# Changing a nanobody against a 2Fe-2S protein

The target is a 2Fe-2S iron-sulfur cluster-binding protein from Cyanophyceae.

Target sequence: MSVNIKFVLPSGETFLLSGEEGESLLQLKQSYPSELNDLECACEGSLACSTCHVIVDKIHYPMTGEISDEENDMLDLAPKVTATSRLGCQVKLTKQLEGAIFTIPSNNRNTSLSSR

Starting nanobody, numbered sequentially along the chain: QVQLVESGGGLVQAGGSLRLSCAASGNLSSIRLWGWYRQTPGSQRELVATIVLIRGEDAGNTNYVDSVKGRFTISGDNAKNTVYLQMSSLKPEDTAVYYCNLSQLAGKSVRLTEYWGQGTQVTVSS

Predicted structure:
């Protein structure tokens, strides 16, 4: 079953993307690499980085599932963390997330320059 | 290319009801993400309720912020290109400017175009 979600980029540009139930936002980025270029996901879901950091809208944040201690520890190291922040690799799509809005924080804008 | 016009705001006593409307004119796409937002002076706009409408489907997926659950209902009328926010059991803390938002696809890409209404004032007196 597909789930339609909105991403807001640091530039202000927005995308409506369709993913499948059970996919993580990391897997969704793999389907839309150009659109979600600013969502780096450098550690590929291993919880060794915070580059898949997204801010979830207040309506849908409770529907994103439990946050593990490992994720919380990594989020504590993330710049611009908020009360509704998640690591995207840990968020799996469900029908409850239909219409959810994910904002990519601007602090990672220059990751391409740092990853030579 | 799309204009949104909100209506239905006004002054109401606590415990009262209002129905906000947001009518869209122009070219609407098949999938439309509608939202109602509200803003008080000195604060950022906050999302209140959403509805996802898809052409040819009878019902849209709705969600609400916790502070309005059970009191507010968002609904859509695809034939009129209009969404509504039925507000009941209003409290003074619901006082704000309410904005309609529409996000829809631009052409064949996944890129959205976002539209905002000018806002309608809701004032709830005690």
């Amino acid at each position: 079953m597909s789930v339609n979600i909105k991403f807001v980029l640091p530039s202000g540009e927005t995308f409506l993307l369709s993913g499948e139930e059970g996919e993580s936002l990391l897997q969704l980025k793999q389907s839309y690499p150009s659109e979600l270029n600013d969502l780096e996901c450098a550690c590929e879901g291993s919880l060794a980085c915070s580059t898949c950091h997204v801010i979830v809208d207040k309506i849908h944040y409770p529907m994103t599932g439990e946050i593990s201690d490992e994720e919380n520890d990594m989020l504590d190291l993330a710049p611009k963390v908020t009360a509704t922040s998640r690591l995207g690799c840990q968020v799996k799509l469900t029908k409850q997330l239909e219409g959810a809005i994910f904002t990519i924080p601007s602090n990672n804008r220059n990751t391409s320059l740092s990853s030579r | 290319q799309v204009q949104l016009v909100e209506s239905g705001g006004g002054l109401v006593q606590a415990g009262g009801s209002l129905r906000l409307s947001c009518a869209a004119s122009g070219n609407l796409s098949s999938i439309r993400l509608w939202g109602w937002y509200r803003q008080t002076p000195g604060s950022q706009r906050e999302l209140v309720a959403t509805i996802v409408l898809i052409r040819g489907e009878d019902a849209g997926n709705t969600n609400y912020v916790d502070s309005v659950k059970g009191r507010f209902t968002i609904s859509g009328d695809n034939a009129k290109n209009t969404v509504y926010l039925q507000m009941s059991s209003l409290k003074p803390e619901d006082t704000a400017v309410y904005y309609c938002n529409l996000s829809q696809l631009a052409g064949k890409s996944v890129r959205l175009t976002e539209y905002w209404g000018q806002g309608t004032q809701v004032t709830v007196s005690s």

All structures and outcomes here are computed predictions, and none comes from a laboratory measurement.

## The binder's CDR loops

Trial 1. Would Glu114→Ile, in CDR3, be a gain or a loss for binding?

Prediction: A large loss. In the parent, the best design so far, Glu114 forms a salt bridge with Lys6 on a target strand. Isoleucine has no charge to offer that lysine, which may be why the variant cannot be placed reliably.

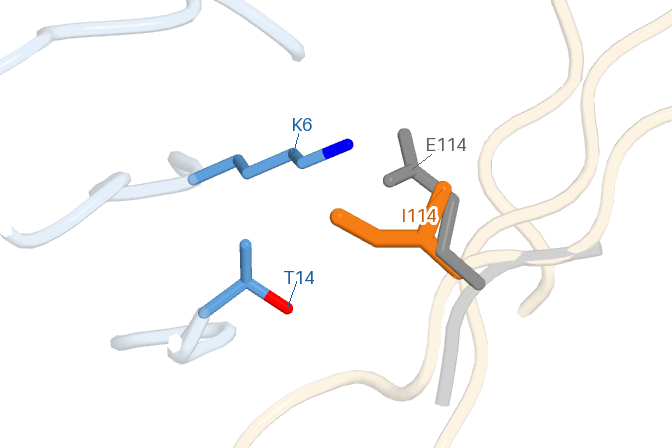
Glu114→Ile laid onto the parent's pose near target Lys6 and Thr14, with the old side chain gray, the new one orange and target residues blue. These views use one predicted model apiece and draw its polar contacts as dashes; the text follows the consensus of the predictions, so the two can differ.

Trial 2. True or false: Thr50→Asp in CDR2, with Leu112→Met in CDR3, would boost affinity.

Prediction: False; affinity falls sharply. Thr50 grazes target Ile59 and His60. Leu112 lies against target Lys6, Thr14, Phe15 and Leu16, and its backbone hydrogen-bonds to that of Thr14. The variant has no dependable pose, and either the added charge or the longer, more flexible methionine could be responsible.

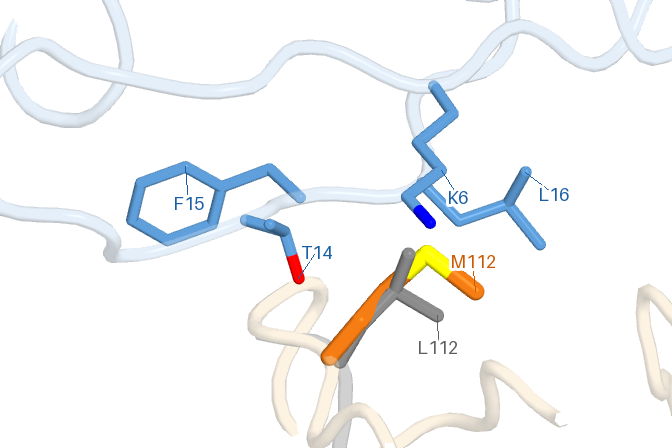
Leu112→Met beside target Lys6, Thr14, Phe15 and Leu16.

Trial 3. Is Leu28→Ile, in CDR1, better, worse or the same as the parent?

Prediction: Worse. Neither side chain keeps steady contact with the target. Nearby, however, binder Ile31 and Leu33 leave target Leu16, and Leu33 meets Lys6 instead. Branching closer to the backbone may reshape the loop.

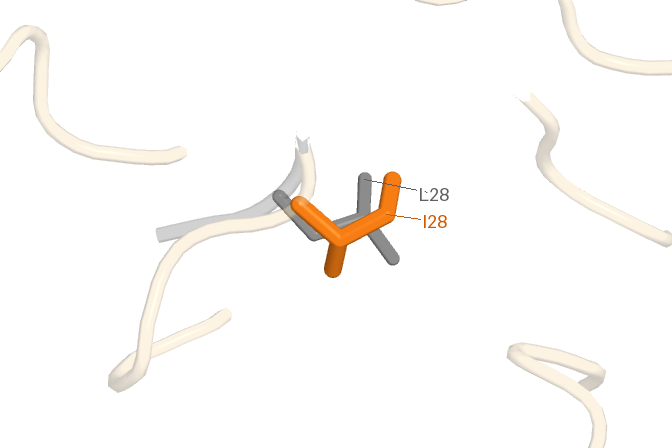
Leu28→Ile, with no target residue close enough to draw.

## Along CDR3

Trial 4. Would Ser109→Thr with Glu114→Asp be a gain or a loss?

Prediction: A gain, and this variant becomes the parent. Position 109 has no lasting target contact either way. Asp114 keeps the salt bridge with target Lys6 and adds a hydrogen bond to Thr14. Elsewhere, binder Leu33 reaches Lys6, while binder Asn61 loses its hydrogen bond to the target's Glu98 backbone. The shorter acid may fit better, though the two changes cannot be separated.

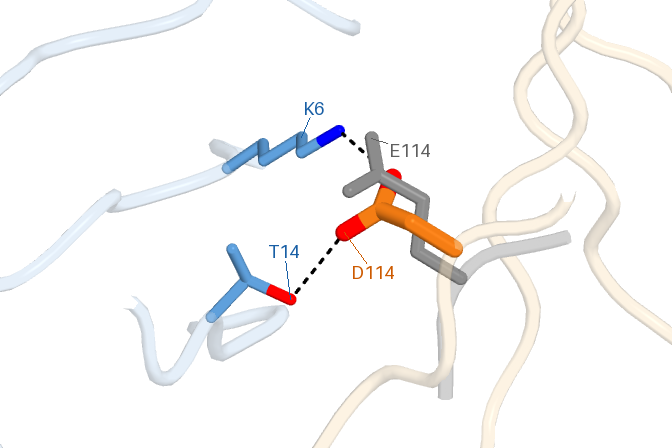
Glu114→Asp beside target Lys6 and Thr14.

Trial 5. True or false: Asn101→Gln would strengthen binding.

Prediction: True; affinity rises, and Gln101 is carried forward. Both amides only brush target Lys6. The contact gained is elsewhere, between framework Asn63 and target Met63, so the local contacts do not explain the improvement.

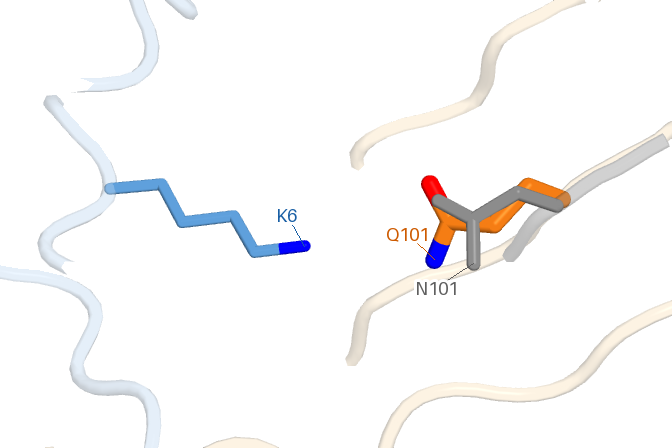
Asn101→Gln near target Lys6.

Trial 6. Is Arg111→Phe better, worse or the same?

Prediction: Much worse. Arg111 forms a salt bridge with target Glu13 and rests against Phe15. A phenyl ring could in principle cover Phe15 but cannot pair with the acid. No reliable pose emerges, suggesting that the charge matters.

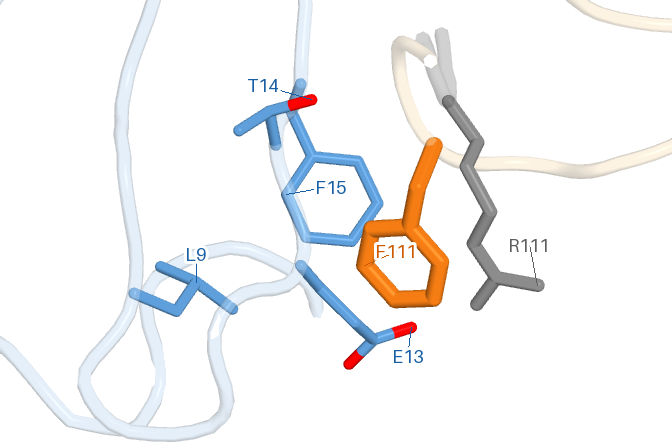
Arg111→Phe laid onto the parent's pose near target Leu9, Glu13, Thr14 and Phe15.

## Around target Lys6 and Thr14

Trial 7. Would Leu33→Phe in CDR1, with Ser103→Arg in CDR3, be a gain or a loss?

Prediction: A heavy loss. Leu33 touches target Lys6 and Leu16, and Ser103 hydrogen-bonds to Lys6. The changes add bulk there and bring a positive charge toward the lysine. Crowding or repulsion could explain why the model finds no convincing complex.

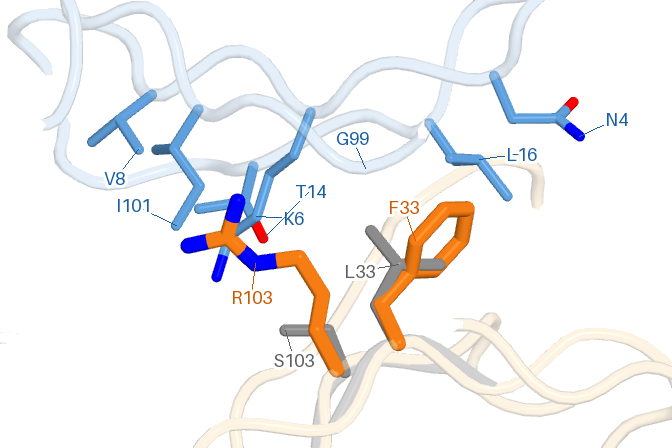
Leu33→Phe and Ser103→Arg laid onto the parent's pose near target Asn4, Lys6, Thr14 and Leu16.

Trial 8. True or false: Leu112→Ser, in CDR3, would raise affinity.

Prediction: True; affinity goes up, giving a new parent. Serine gives up leucine's contacts with target Lys6 and Leu16, but stays against Phe15, keeps the backbone pairing with Thr14 and forms further hydrogen bonds to that residue's backbone and side chain. A small hydroxyl seems to suit this strand edge.

Other contacts shift too. Binder Ile31 reaches target Asn4, Leu33 trades target Leu16 for Gly99, and Asn63 hydrogen-bonds to the target's Gln96 backbone. Binder Asp114 loses its bond to Thr14.

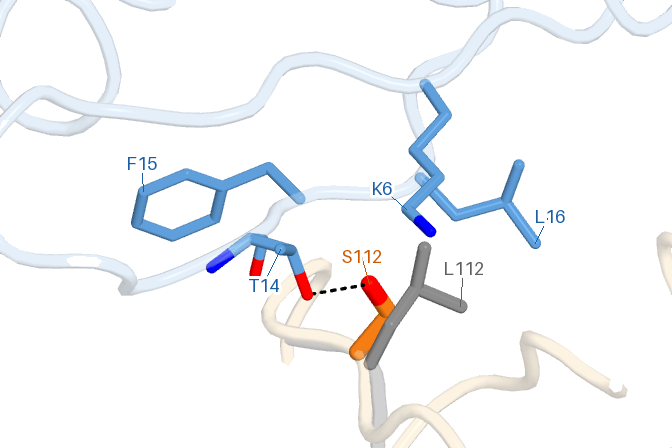
Leu112→Ser beside target Lys6, Thr14, Phe15 and Leu16.

Trial 9. How does Asp114→Lys, in CDR3, compare with the parent: better, worse or the same?

Prediction: Far worse. The acid that pairs with target Lys6 gives way to a like charge, and the pose becomes uncertain. As in trial 1, losing the salt bridge is the likely cause, perhaps now compounded by repulsion.

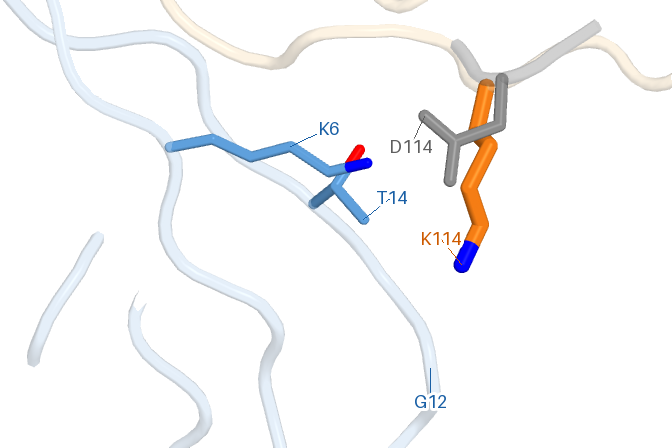
Asp114→Lys near target Lys6, Gly12 and Thr14.

Trial 10. Would Ser103→Gly with Asp114→Glu, both in CDR3, be a gain or a loss?

Prediction: A loss. Glu114 preserves the salt bridge with target Lys6 and hydrogen-bonds to Thr14, but glycine cannot supply serine's hydrogen bond to Lys6. Binder Asn63, Val110 and Ser112 also lose contacts with target Gln96, Tyr32 and Phe15, respectively. The missing hydroxyl, the longer acid or both may be at fault.

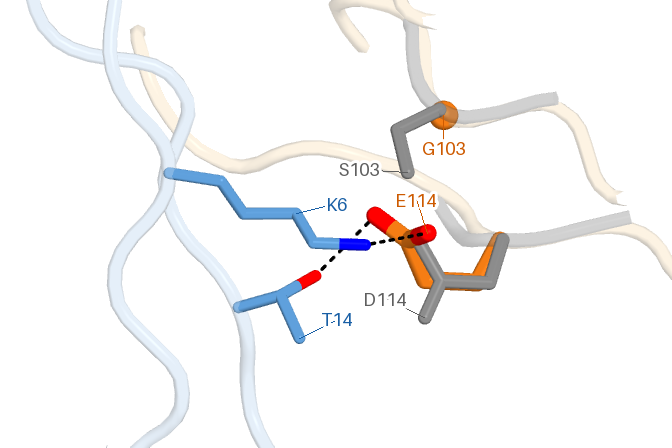
Asp114→Glu and Ser103→Gly near target Lys6 and Thr14.

Trial 11. True or false: Ile31→Tyr in CDR1, with Ser103→Asp in CDR3, would improve binding.

Prediction: False; affinity drops steeply. Tyr31 keeps isoleucine's contacts with target Asn4 and Leu16 and hydrogen-bonds to Glu98. Asp103 turns serine's hydrogen bond with Lys6 into a salt bridge, and binder Leu105 and Thr109 gain contacts. Yet binder Val52 and Asn61 leave Glu98, and Asn63 loses its hydrogen bond to target His60. The attractive new bonds may come at the expense of the wider fit.

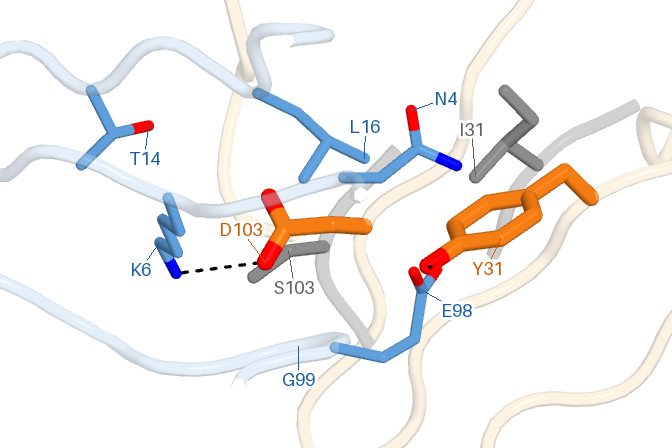
Ile31→Tyr and Ser103→Asp near target Asn4, Lys6, Leu16 and Glu98.

Trial 12. Is Asp114→Tyr, in CDR3, better, worse or the same?

Prediction: Much worse. Tyrosine leans on target Thr14, but the salt bridge with Lys6 is gone. Hydrophobic, basic and aromatic replacements have now each fared badly here, which points to a need for negative charge.

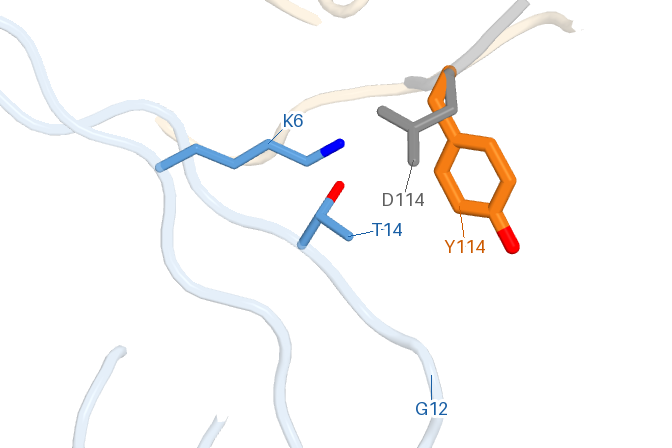
Asp114→Tyr near target Lys6, Gly12 and Thr14.

## CDR2 and neighbouring loops

Trial 13. Would Thr50→Ile, in CDR2, be a gain or a loss?

Prediction: Neither, and the parent keeps Thr50. Both branched side chains sit against His60 in a target loop, so threonine's hydroxyl appears dispensable and the extra hydrocarbon adds little.

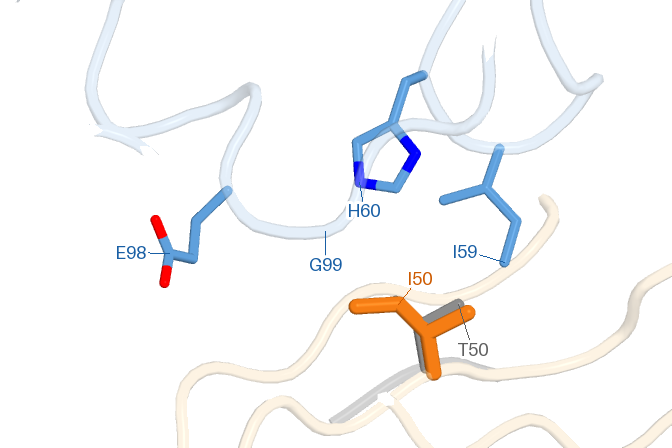
Thr50→Ile near target Ile59, His60, Glu98 and Gly99.

Trial 14. True or false: Ile54→Ala in CDR2, with Ser112→Asn in CDR3, would boost affinity.

Prediction: False; affinity falls a long way. Ala54 loses isoleucine's faint contact with target Asn4. Asn112 merely skims Thr14, without serine's hydrogen bonds. Binder Ala106 replaces Val110 as the backbone partner of target Leu16, and binder Asn63 loses its contacts with target Met63 and Gln96. CDR3 seems to slip along the strand, plausibly because of the larger residue at 112, though that change is not tested alone.

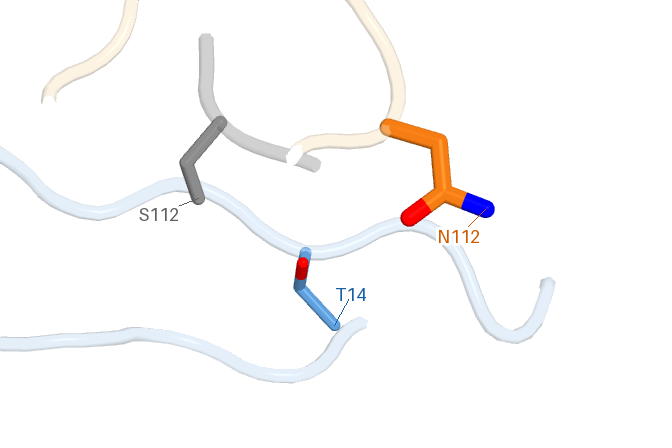
Ser112→Asn near target Thr14, with the old binder laid onto the new pose.

Trial 15. Is Val52→Glu, in CDR2, better, worse or the same?

Prediction: Far worse. Val52 rests against Glu98 in a target loop. The change would set one acid beside another, and their repulsion may be why no trustworthy pose is found.

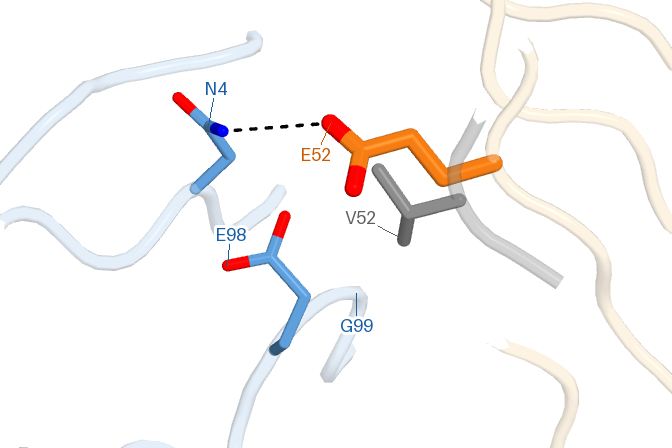
Val52→Glu near target Asn4, Glu98 and Gly99.

Trial 16. Would Leu33→Asp, in CDR1, be a gain or a loss?

Prediction: A large loss. Leu33 nestles against target Lys6 and Gly99. An acid might seem a natural partner for the lysine, but the variant has no well-defined pose. This spot probably needs nonpolar packing, and a partly buried carboxylate would be costly.

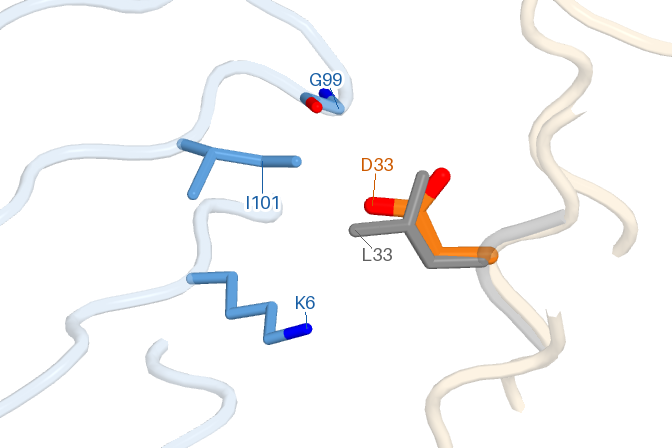
Leu33→Asp laid onto the parent's pose near target Lys6, Gly99 and Ile101.

## The whole interface

The best design is the trial 8 variant, carrying Asn101→Gln, Ser109→Thr, Leu112→Ser and Glu114→Asp. It is predicted to bind far better than the start, with a confidently modelled interface.

Final sequence: QVQLVESGGGLVQAGGSLRLSCAASGNLSSIRLWGWYRQTPGSQRELVATIVLIRGEDAGNTNYVDSVKGRFTISGDNAKNTVYLQMSSLKPEDTAVYYCQLSQLAGKTVRSTDYWGQGTQVTVSS

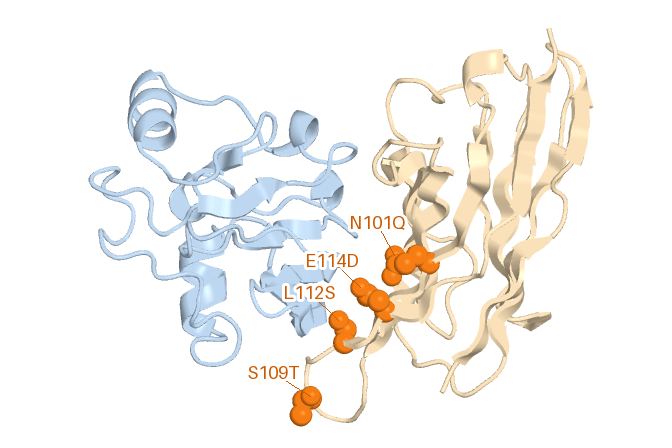
The final complex, with the target pale blue, the binder pale orange and side chains that differ from the start as orange spheres.

The predictions favor a CDR3 that runs along the target strand from Glu13 to Leu17, with the backbones of binder Val110 and Ser112 paired to target Leu16 and Thr14. They prefer a small hydroxyl side chain at 112 and glutamine over asparagine at 101. Charges should be complementary: arginine at binder 111 for target Glu13, and an acid at 114 for Lys6, with Ser103 also bonding to that lysine.

Around this core, the models favor keeping the binder's aliphatic Ile31, Leu33 and Val52 against target Asn4, Lys6, Leu16, Glu98 and Gly99, along with framework Asn63 against His60 and Gln96. Position 50 accepts threonine or isoleucine. The predictions argue against removing either salt bridge, placing acids at 33 or 52, or swapping Leu28 for isoleucine. Added bulk at 31, 33, 103 or 112 is also suspect, although it is tried only in paired changes.